# Antibody Fv design against a Dickeya acyl carrier protein

The target was an acyl carrier protein from Dickeya, possibly a single domain of it. The site was a mostly helical surface mixing hydrophobic side chains with lysines.

Target sequence: MMSINHVETQILHHWRDIMKNAELNAMDSFLTQGGNSLHLIKLAALLSKTLDQHVSPGEIFAAGSVRHLAQHLMEKAQ

Starting Fv: VH: QVQLVQSGAEVKKPGASVKVSCKASGYTSDDYLMNWVRQATGQGLEWMGGMVVRVDYAGYAQKFQGRVTMTTNTAISTAYMELSSLRSEDTAVYYCVRGEIDDDSSGDEGDSAPWGQGTLVTVSS VL: QSVLTQPPSASGTPGQRVTISCSGSSSIRFIPGLSWYQQLPGTAPKLLIYSDNKRASGVPDRFSGSKSGTSASLAIGGLQSEDEADYYCAAILFGGSDIYVFGGGTRLTVL

Predicted complex (target, then binder):
């Protein structure tokens, strides 16, 4: 059973790895932290595999941060 | 400096498939988006799809969904685009293009977006 | 019928400044990284501008780019005869199944 905290932790883990920056936190904006379209595509691909649900780069862009994306994905799963 | 060298021109009959290769040299990273773009004579550029090599992800333009497959062989730094069920309107020059999207591993790699030399595919009966 | 709209043609005389526009519909969301490409007759396109307003390596500073909202512009100052080419904007768009799109292109004639 996935909780919003588990989902957020998974997203943040992948994002930190993709950006090579362990200092990122859940409220940091994907765009203002130097994220580009390749980074969003990689995150989408990794999350789709690890969360066993489709995650698109557009959803990541629209959410803007790890925390907002976690909220969105939990609402979507309902 | 990254250079993209594509396979040679092809002549195909309607209904056949074509597979164009794109060999990259001078890479500093295998972490990039490879795009495929085509251009019919006298027409504009048309994005067909792209593949992120590192995560084996491919996204295809809706127009080509179901007819195009993009793959890579990382051991020889080569990307491939295969287009099936060819029609005369598929006659075009096909380009591979490294995306301007940068992972910033050694500087601003986004200021260089090399294109392959193009591969003419002619579909005629 | 590209989702990125460019004028089909533009013209100028040597020494003039020309601008080429690129606009998306309100339903399309740009990701930072809008690019401009130049295609000289008979050649593959080459990158002029990336990340909205940064010049690619080797591109003269008379080429500049800007973006605001859903609209972007390529400016070419001090127009030269060798600038006669087709110009394309391109962007990462999230609002359909396509990830990357090109504008329809603008043919620049130098008179």
């Amino acid at each position: 059973m996935m909780s919003i905290n588990h989902v957020e932790t998974q997203i943040l883990h992948h994002w930190r790895d993709i950006m090579k920056n362990a200092e990122l936190n859940a409220m940091d904006s994907f765009l203002t932290q130097g994220g580009n379209s390749l980074h969003l595509i990689k995150l989408a691909a990794l999350l789709s595999k690890t969360l066993d649900q489709h995650v698109s780069p557009g959803e990541i862009f629209a959410a803007g941060s790890v925390r907002h994306l976690a909220q969105h994905l939990m609402e979507k799963a309902q | 400096q990254v250079q993209l060298v594509q396979s040679g021109a092809e002549v195909k009959k309607p209904g056949a498939s074509v597979k164009v290769s794109c060999k990259a040299s001078g890479y500093t990273s295998d972490d990039y988006l490879m795009n495929w773009v085509r251009q019919a004579t006298g027409q504009g550029l048309e994005w067909m799809g792209g593949m992120v090599v590192r995560v084996d992800y491919a996204g295809y333009a809706q127009k080509f969904q179901g007819r195009v497959t993009m793959t890579t062989n990382t051991a020889i730094s080569t990307a491939y685009m295969e287009l099936s069920s060819l029609r005369s309107e598929d006659t075009a020059v096909y380009y591979c293009v490294r995306g301007e999207i940068d992972d910033d591993s050694s500087g601003d790699e986004g200021d260089s977006a090399p294109w392959g030399q193009g591969t003419l595919v002619t579909v005629s009966s | 019928q590209s989702v990125l709209t460019q004028p089909p043609s533009a013209s100028g005389t040597p020494g003039q400044r020309v601008t080429i526009s690129c606009s998306g519909s309100s339903s399309i969301r740009f990701i930072p990284g809008l690019s401009w490409y130049q295609q000289l007759p008979g050649t593959a396109p080459k990158l002029l501008i990336y990340s909205d307003n940064k010049r690619a390596s080797g591109v003269p500073d008379r080429f500049s780019g800007s973006k605001s909202g859903t609209s972007a512009s390529l400016a070419i100052g001090g127009l030269q005869s060798e600038d006669e080419a087709d110009y394309y904007c391109a962007a990462i768009l999230f609002g359909g199944s396509d990830i990357y799109v090109f504008g329809g292109g603008t043919r620049l004639t130098v008179l």

Residues were numbered sequentially along each chain, without an antibody numbering scheme. All structures and rankings were predictions, with no affinity measurements behind them. Each mutant was built on and compared with the reference, the best design up to that point.

## Light-chain F30Y and I99W

Light-chain F30, in CDR-L1, grazed target F61, and I99, in CDR-L3, grazed target I41. With F30Y and I99W, the mutant ranked far higher and became the reference.

W99 packed on target I41 and P57, while Y30 only brushed target L31. The pose shifted: heavy-chain Y57 gained target A44, H54 and a hydrogen bond to the target V55 backbone, while heavy-chain D31 and V52 stopped packing on target K42. The broad indole probably covered hydrophobic surface that isoleucine could not reach, though neither replacement was tested alone.

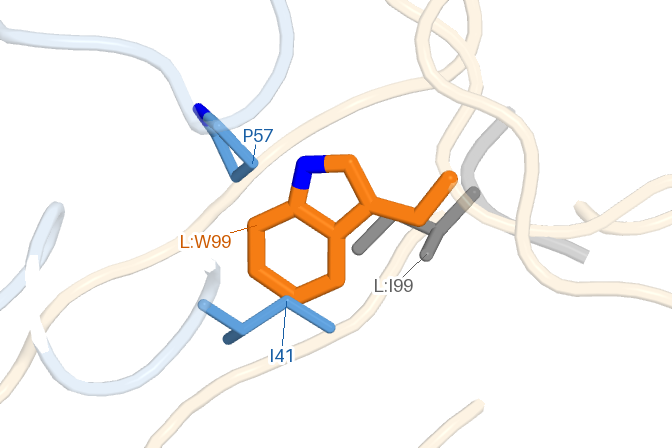
Light-chain I99W beside target I41 and P57, with the old side chain gray, the new one orange and target residues blue. Here and below, any dashes link polar atoms that lie close in one sampled model; the text counts only contacts that most of the models share.

## Heavy-chain L33V and V55E, light-chain S97D

Heavy-chain L33 (CDR-H1) lightly touched target L38 and I41, heavy-chain V55 (CDR-H2) packed on target A45 and K49, and light-chain S97 had no steady contact. Together, L33V, V55E and S97D ranked higher and were carried forward.

E55 formed salt bridges with target K42 and K49 while packing on A45 and L46. V33 packed on target L38, and D97 hydrogen-bonded to target H54. An acid between two lysines was a plausible source of the gain, but all three added contacts.

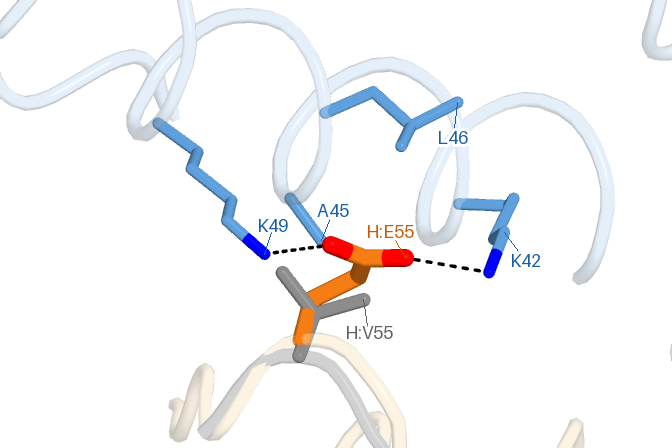
Heavy-chain V55E with target K42, A45, L46 and K49.

## Heavy-chain E100W, light-chain I92L and W99F

Heavy-chain E100 (CDR-H3) skimmed target L38. In CDR-L3, I92 rested on target S37, and W99 on target I41 and P57. Combining E100W, I92L and W99F gave a lower rank.

L92 and F99 kept the same partners, W100 only grazed target L38 and I41, and light-chain G96 gained a backbone hydrogen bond with target G58. The contacts left the drop unexplained, although the smaller ring at 99 may have buried less surface.

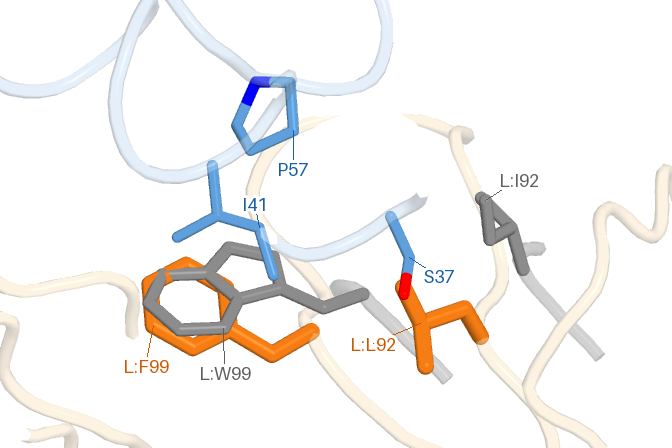
Light-chain I92L and W99F with target S37, I41 and P57.

## Heavy-chain E55I and Y57R, light-chain I92H

Heavy-chain E55 bridged the two lysines, and Y57 lay across target A44, A45, S48 and H54, bonding to the target V55 backbone. Light-chain I92 touched target S37. The mutant carrying E55I, Y57R and I92H ranked lower.

I55 kept some packing and made a backbone hydrogen bond to target K49, but had no salt bridges. R57 lost the tyrosine's hydrogen bond and lay against that same lysine. H92 hydrogen-bonded to target S37. Removing an acid and adding a base probably suited this positive patch poorly.

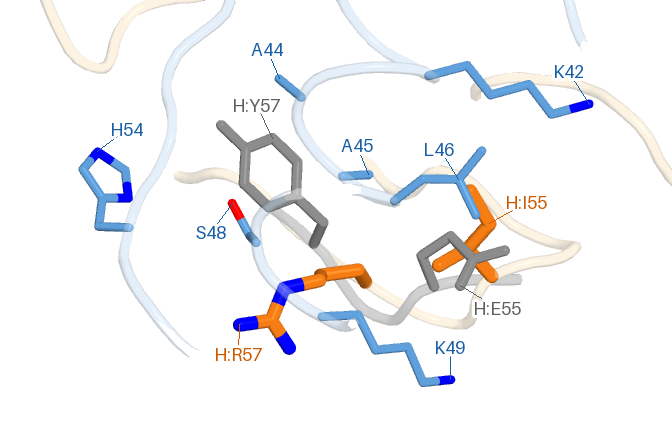
Heavy-chain Y57R and E55I with target K42, A44, A45, L46, S48, K49 and H54.

## Heavy-chain E55F, light-chain W99L

Heavy-chain E55 paired with target K42 and K49, while light-chain W99 covered target I41 and P57. After E55F and W99L, the design ranked far lower.

No reliable pose emerged, so new contacts could not be read. Losing the charge pairs and the large ring at once may have left too little to position the Fv.

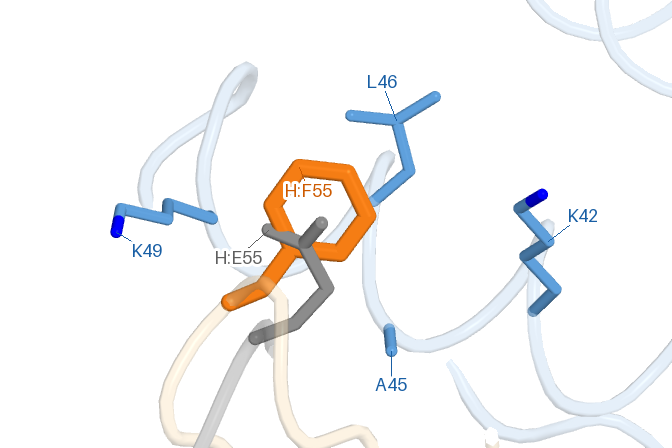
Heavy-chain E55F with target K42, A45, L46 and K49.

## Heavy-chain V52I, light-chain F94I

Heavy-chain V52 (CDR-H2) sat on target I41 and A45, and light-chain F94 (CDR-L3) on target L40, P57 and F61. V52I with F94I ranked far below the reference.

I52 made only glancing contacts, and I94 kept just target F61. Heavy-chain Y57 lost target A44 and H54, although light-chain Y30 and I92 gained packing. The extra carbon at 52 may have fitted badly against the helix, and the lost ring may have contributed.

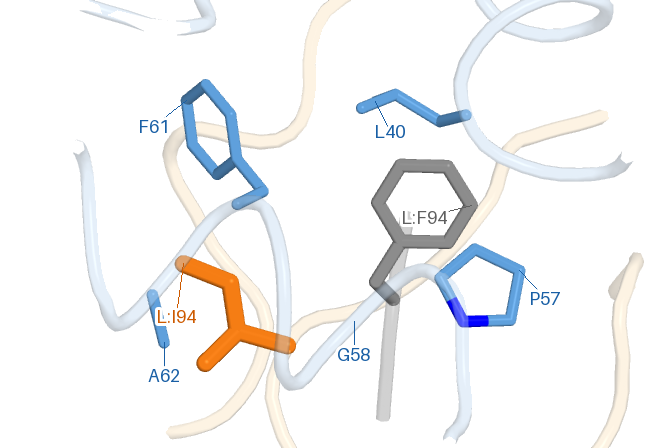
Light-chain F94I with target L40, P57, G58, F61 and A62.

## Heavy-chain I101V, light-chain F94G

Heavy-chain I101 (CDR-H3) packed on target K42, and light-chain F94 on target L40, P57 and F61. Trimming both, through I101V and F94G, lowered the rank.

V101 merely brushed target L38, and G94 target F61. Reduced nonpolar packing was the likely cost, though its division between the two positions was unknown.

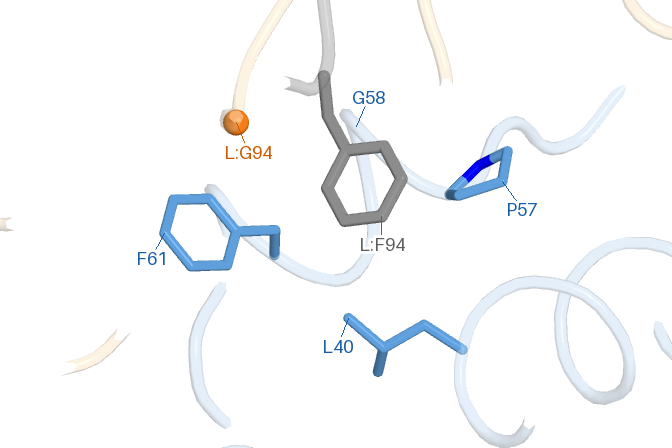
Light-chain F94G with target L40, P57, G58 and F61.

## Heavy-chain Y57S, light-chain D97K

Heavy-chain Y57 spanned target A44, A45, S48 and H54, and light-chain D97 hydrogen-bonded to that histidine. With Y57S and D97K the rank was about level, and the reference stayed.

In a shifted pose, S57 packed on target A45 and bonded to its backbone, while K97 kept a backbone hydrogen bond to target H54. Heavy-chain I101 and E109 gained target L38 and N36, respectively. These contacts may have compensated for the missing ring.

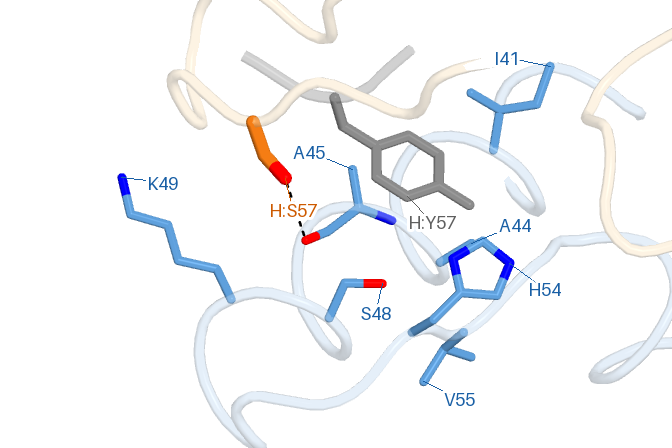
Heavy-chain Y57S with target I41, A44, A45, S48, K49, H54 and V55.

## Heavy-chain E55I and I101Q

Both heavy-chain residues met target K42, E55 through one of its two salt bridges and I101 through packing. The E55I and I101Q mutant ranked lower.

I55 still packed on target A45 and L46, but Q101 only skimmed target L38. The pose moved, and heavy-chain Y57 lost its hydrogen bond and some packing. Releasing target K42 at both positions probably contributed.

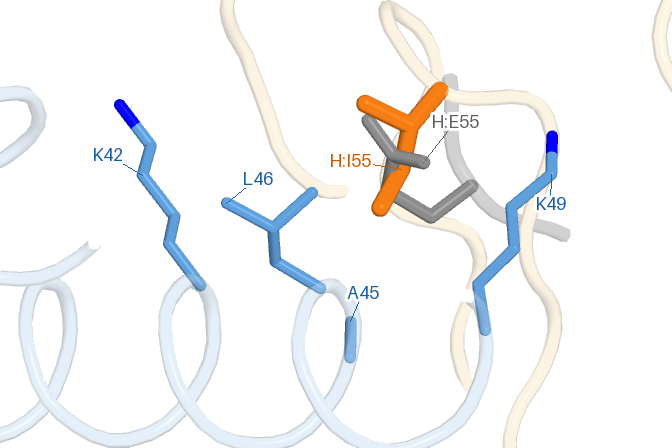
Heavy-chain E55I with target K42, A45, L46 and K49.

## Heavy-chain G99E, light-chain G96D

Heavy-chain G99 (CDR-H3) had a faint contact with target L38, as did light-chain G96 (CDR-L3) with target S56. G99E plus G96D ranked higher, making this mutant the reference.

E99 packed on target L38, presumably through its methylene groups, while D96 had no steady partner. The added packing may have helped, as may stiffer loops after the loss of two glycines. Neither acid formed a salt bridge.

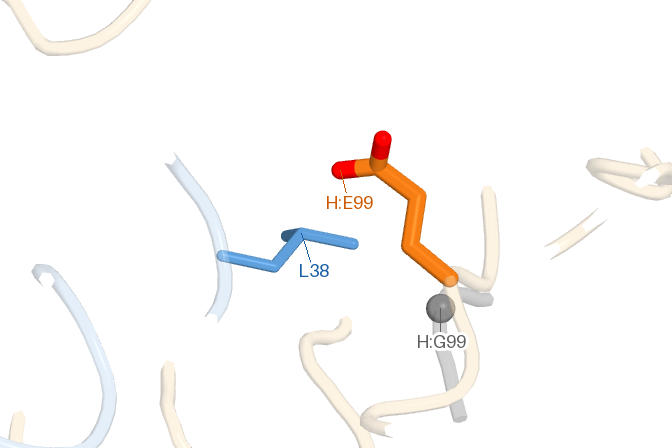
Heavy-chain G99E with target L38.

## Light-chain Y30T, F94T and Y100N

Light-chain Y30 now packed on target F61, F94 reached target S37, L40, I41, P57, G58 and F61, and Y100 grazed target L38 and I41. Y30T, F94T and Y100N left the rank about unchanged and were not kept.

T94 held only target F61, and T30 and N100 had no steady contacts. Heavy-chain E55 lost its bridge to target K42, while heavy-chain D102 gained one to target K20. The contacts did not explain this tolerance, which showed that the ring at 94 was not indispensable.

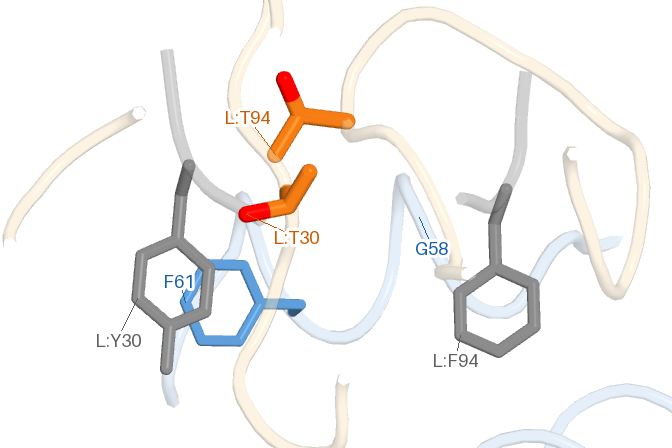
Light-chain F94T and Y30T with target G58 and F61, the old binder laid onto the new pose.

## Heavy-chain E100D, light-chain D98Q

Heavy-chain E100 skimmed target L38, and light-chain D98 had no steady partner. The E100D and D98Q mutant ranked alongside the reference, which remained.

D100 kept the faint contact and Q98 made none, suggesting that both positions were peripheral.

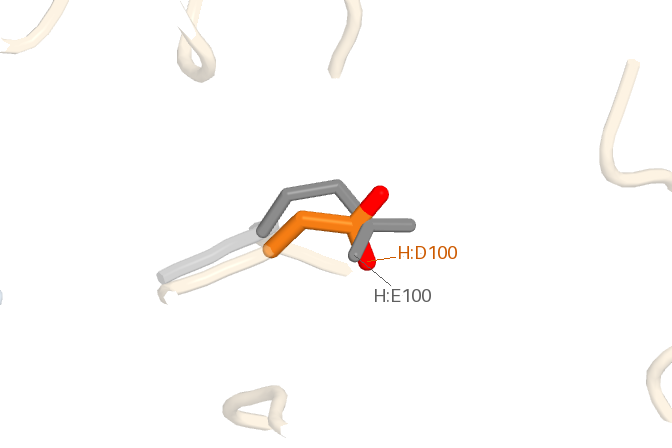
Heavy-chain E100D, with no target residue close enough to draw.

## Heavy-chain E100D and S105D

In CDR-H3, E100 just reached target L38, while S105 had no lasting contact. Pairing E100D with S105D made no real difference to the rank, and neither was retained.

D100 still grazed the leucine and D105 found no partner. Heavy-chain D102 bridged to target K20, so extra charge and a new salt bridge evidently did not guarantee a gain.

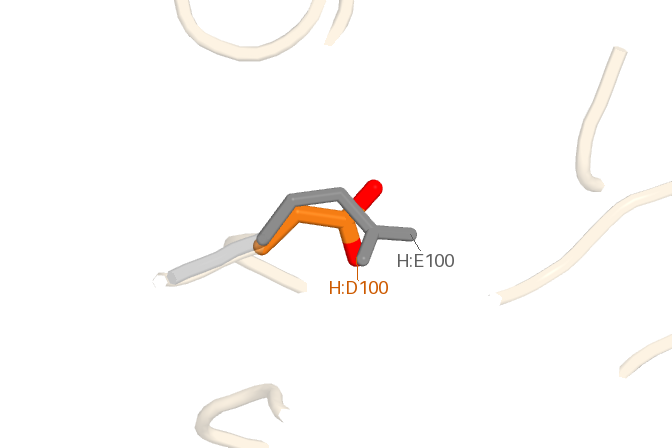
Heavy-chain E100D, shown without target residues because none is near enough.

## Heavy-chain S105A, light-chain Y30N

Heavy-chain S105 made no steady contact, whereas light-chain Y30 packed on target F61. S105A with Y30N ranked about the same, leaving the reference in place.

A105 stayed free, and N30 brushed target L31 and F61. Light-chain P32 gained target L31, and the heavy-chain D102 bridge to target K20 reappeared. As with Y30T, the tyrosine seemed dispensable.

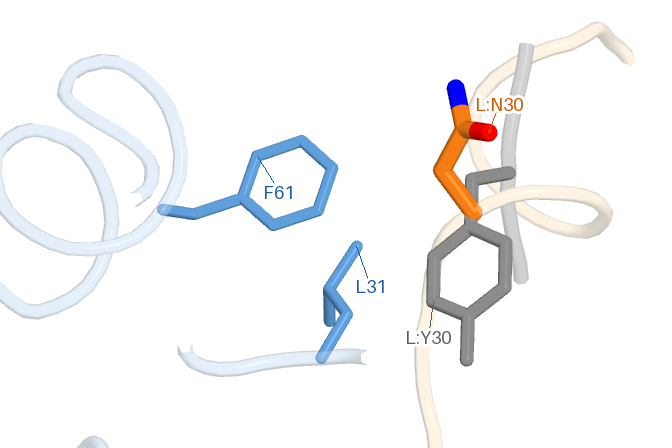
Light-chain Y30N with target L31 and F61, the old binder laid onto the new pose.

## Heavy-chain Y57W and D104L

Heavy-chain Y57 packed along the target helix and bonded to the target V55 backbone, while D104 barely reached target K20. The rank held roughly steady with Y57W and D104L, which were not adopted.

W57 kept target A44, A45 and S48 but lost H54 and the hydrogen bond. L104 packed on target L38, and heavy-chain V52 lost target I41. Gains and losses may have cancelled.

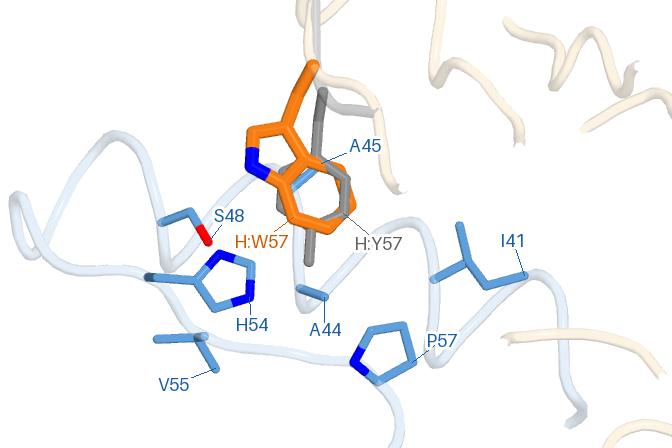
Heavy-chain Y57W with target I41, A44, A45, S48, H54, V55 and P57.

## Heavy-chain V52S and E55D

Heavy-chain V52 packed on target I41 and A45, and E55 bridged target K42 and K49. V52S with E55D ranked lower.

S52 only grazed target I41. D55 kept the target K42 bridge but met K49 through just a backbone hydrogen bond. Aspartate was probably too short to span both lysines, and serine offered little hydrophobic surface.

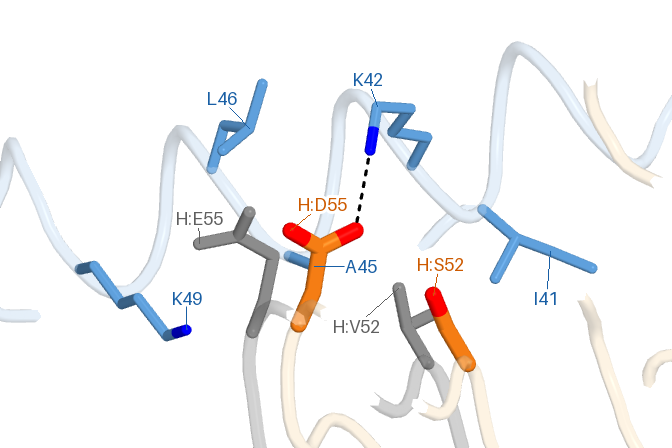
Heavy-chain E55D and V52S with target I41, K42, A45, L46 and K49.

## The final design

The best design carried heavy-chain L33V, V55E and G99E with light-chain F30Y, G96D, S97D and I99W. It ranked far higher than the start, with a confidently predicted interface.

Final Fv: VH: QVQLVQSGAEVKKPGASVKVSCKASGYTSDDYVMNWVRQATGQGLEWMGGMVVREDYAGYAQKFQGRVTMTTNTAISTAYMELSSLRSEDTAVYYCVREEIDDDSSGDEGDSAPWGQGTLVTVSS VL: QSVLTQPPSASGTPGQRVTISCSGSSSIRYIPGLSWYQQLPGTAPKLLIYSDNKRASGVPDRFSGSKSGTSASLAIGGLQSEDEADYYCAAILFGDDDWYVFGGGTRLTVL

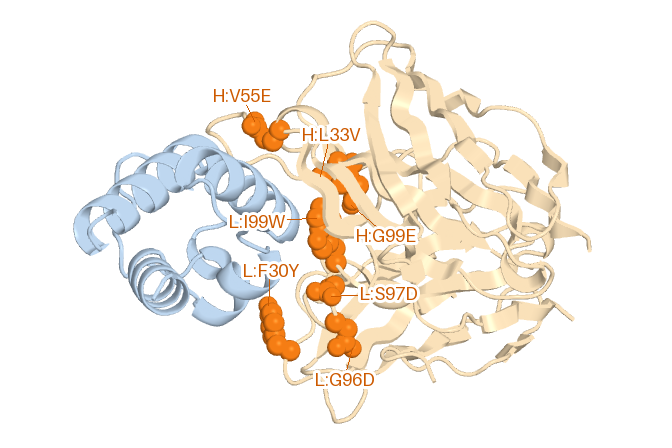
The final complex, with the target pale blue, the binder pale orange and side chains that differ from the start as orange spheres.

## What the target wanted

The predictions favored an acid long enough to reach target K42 and K49, supplied by heavy-chain E55, and a large aromatic over target I41 and P57, supplied by light-chain W99. Around these, they favored compact hydrophobic packing from heavy-chain V52 on target I41 and A45, I101 on target K42, and the modest side chains of V33 and E99 on target L38. Because replacements always came in groups, these assignments remained inferences.

Light-chain F94 and heavy-chain Y57 covered broad surfaces, yet each could be lost in some combination without a drop. Light-chain 30 and heavy-chain 105 were permissive. The changes to avoid, on these predictions, were hydrophobic or shorter residues at heavy-chain 55, smaller ones at light-chain 99, and departures from heavy-chain V52 and I101. Added positive charge near the lysines also looked unfavorable, and heavy-chain R54 already sat close to target K42.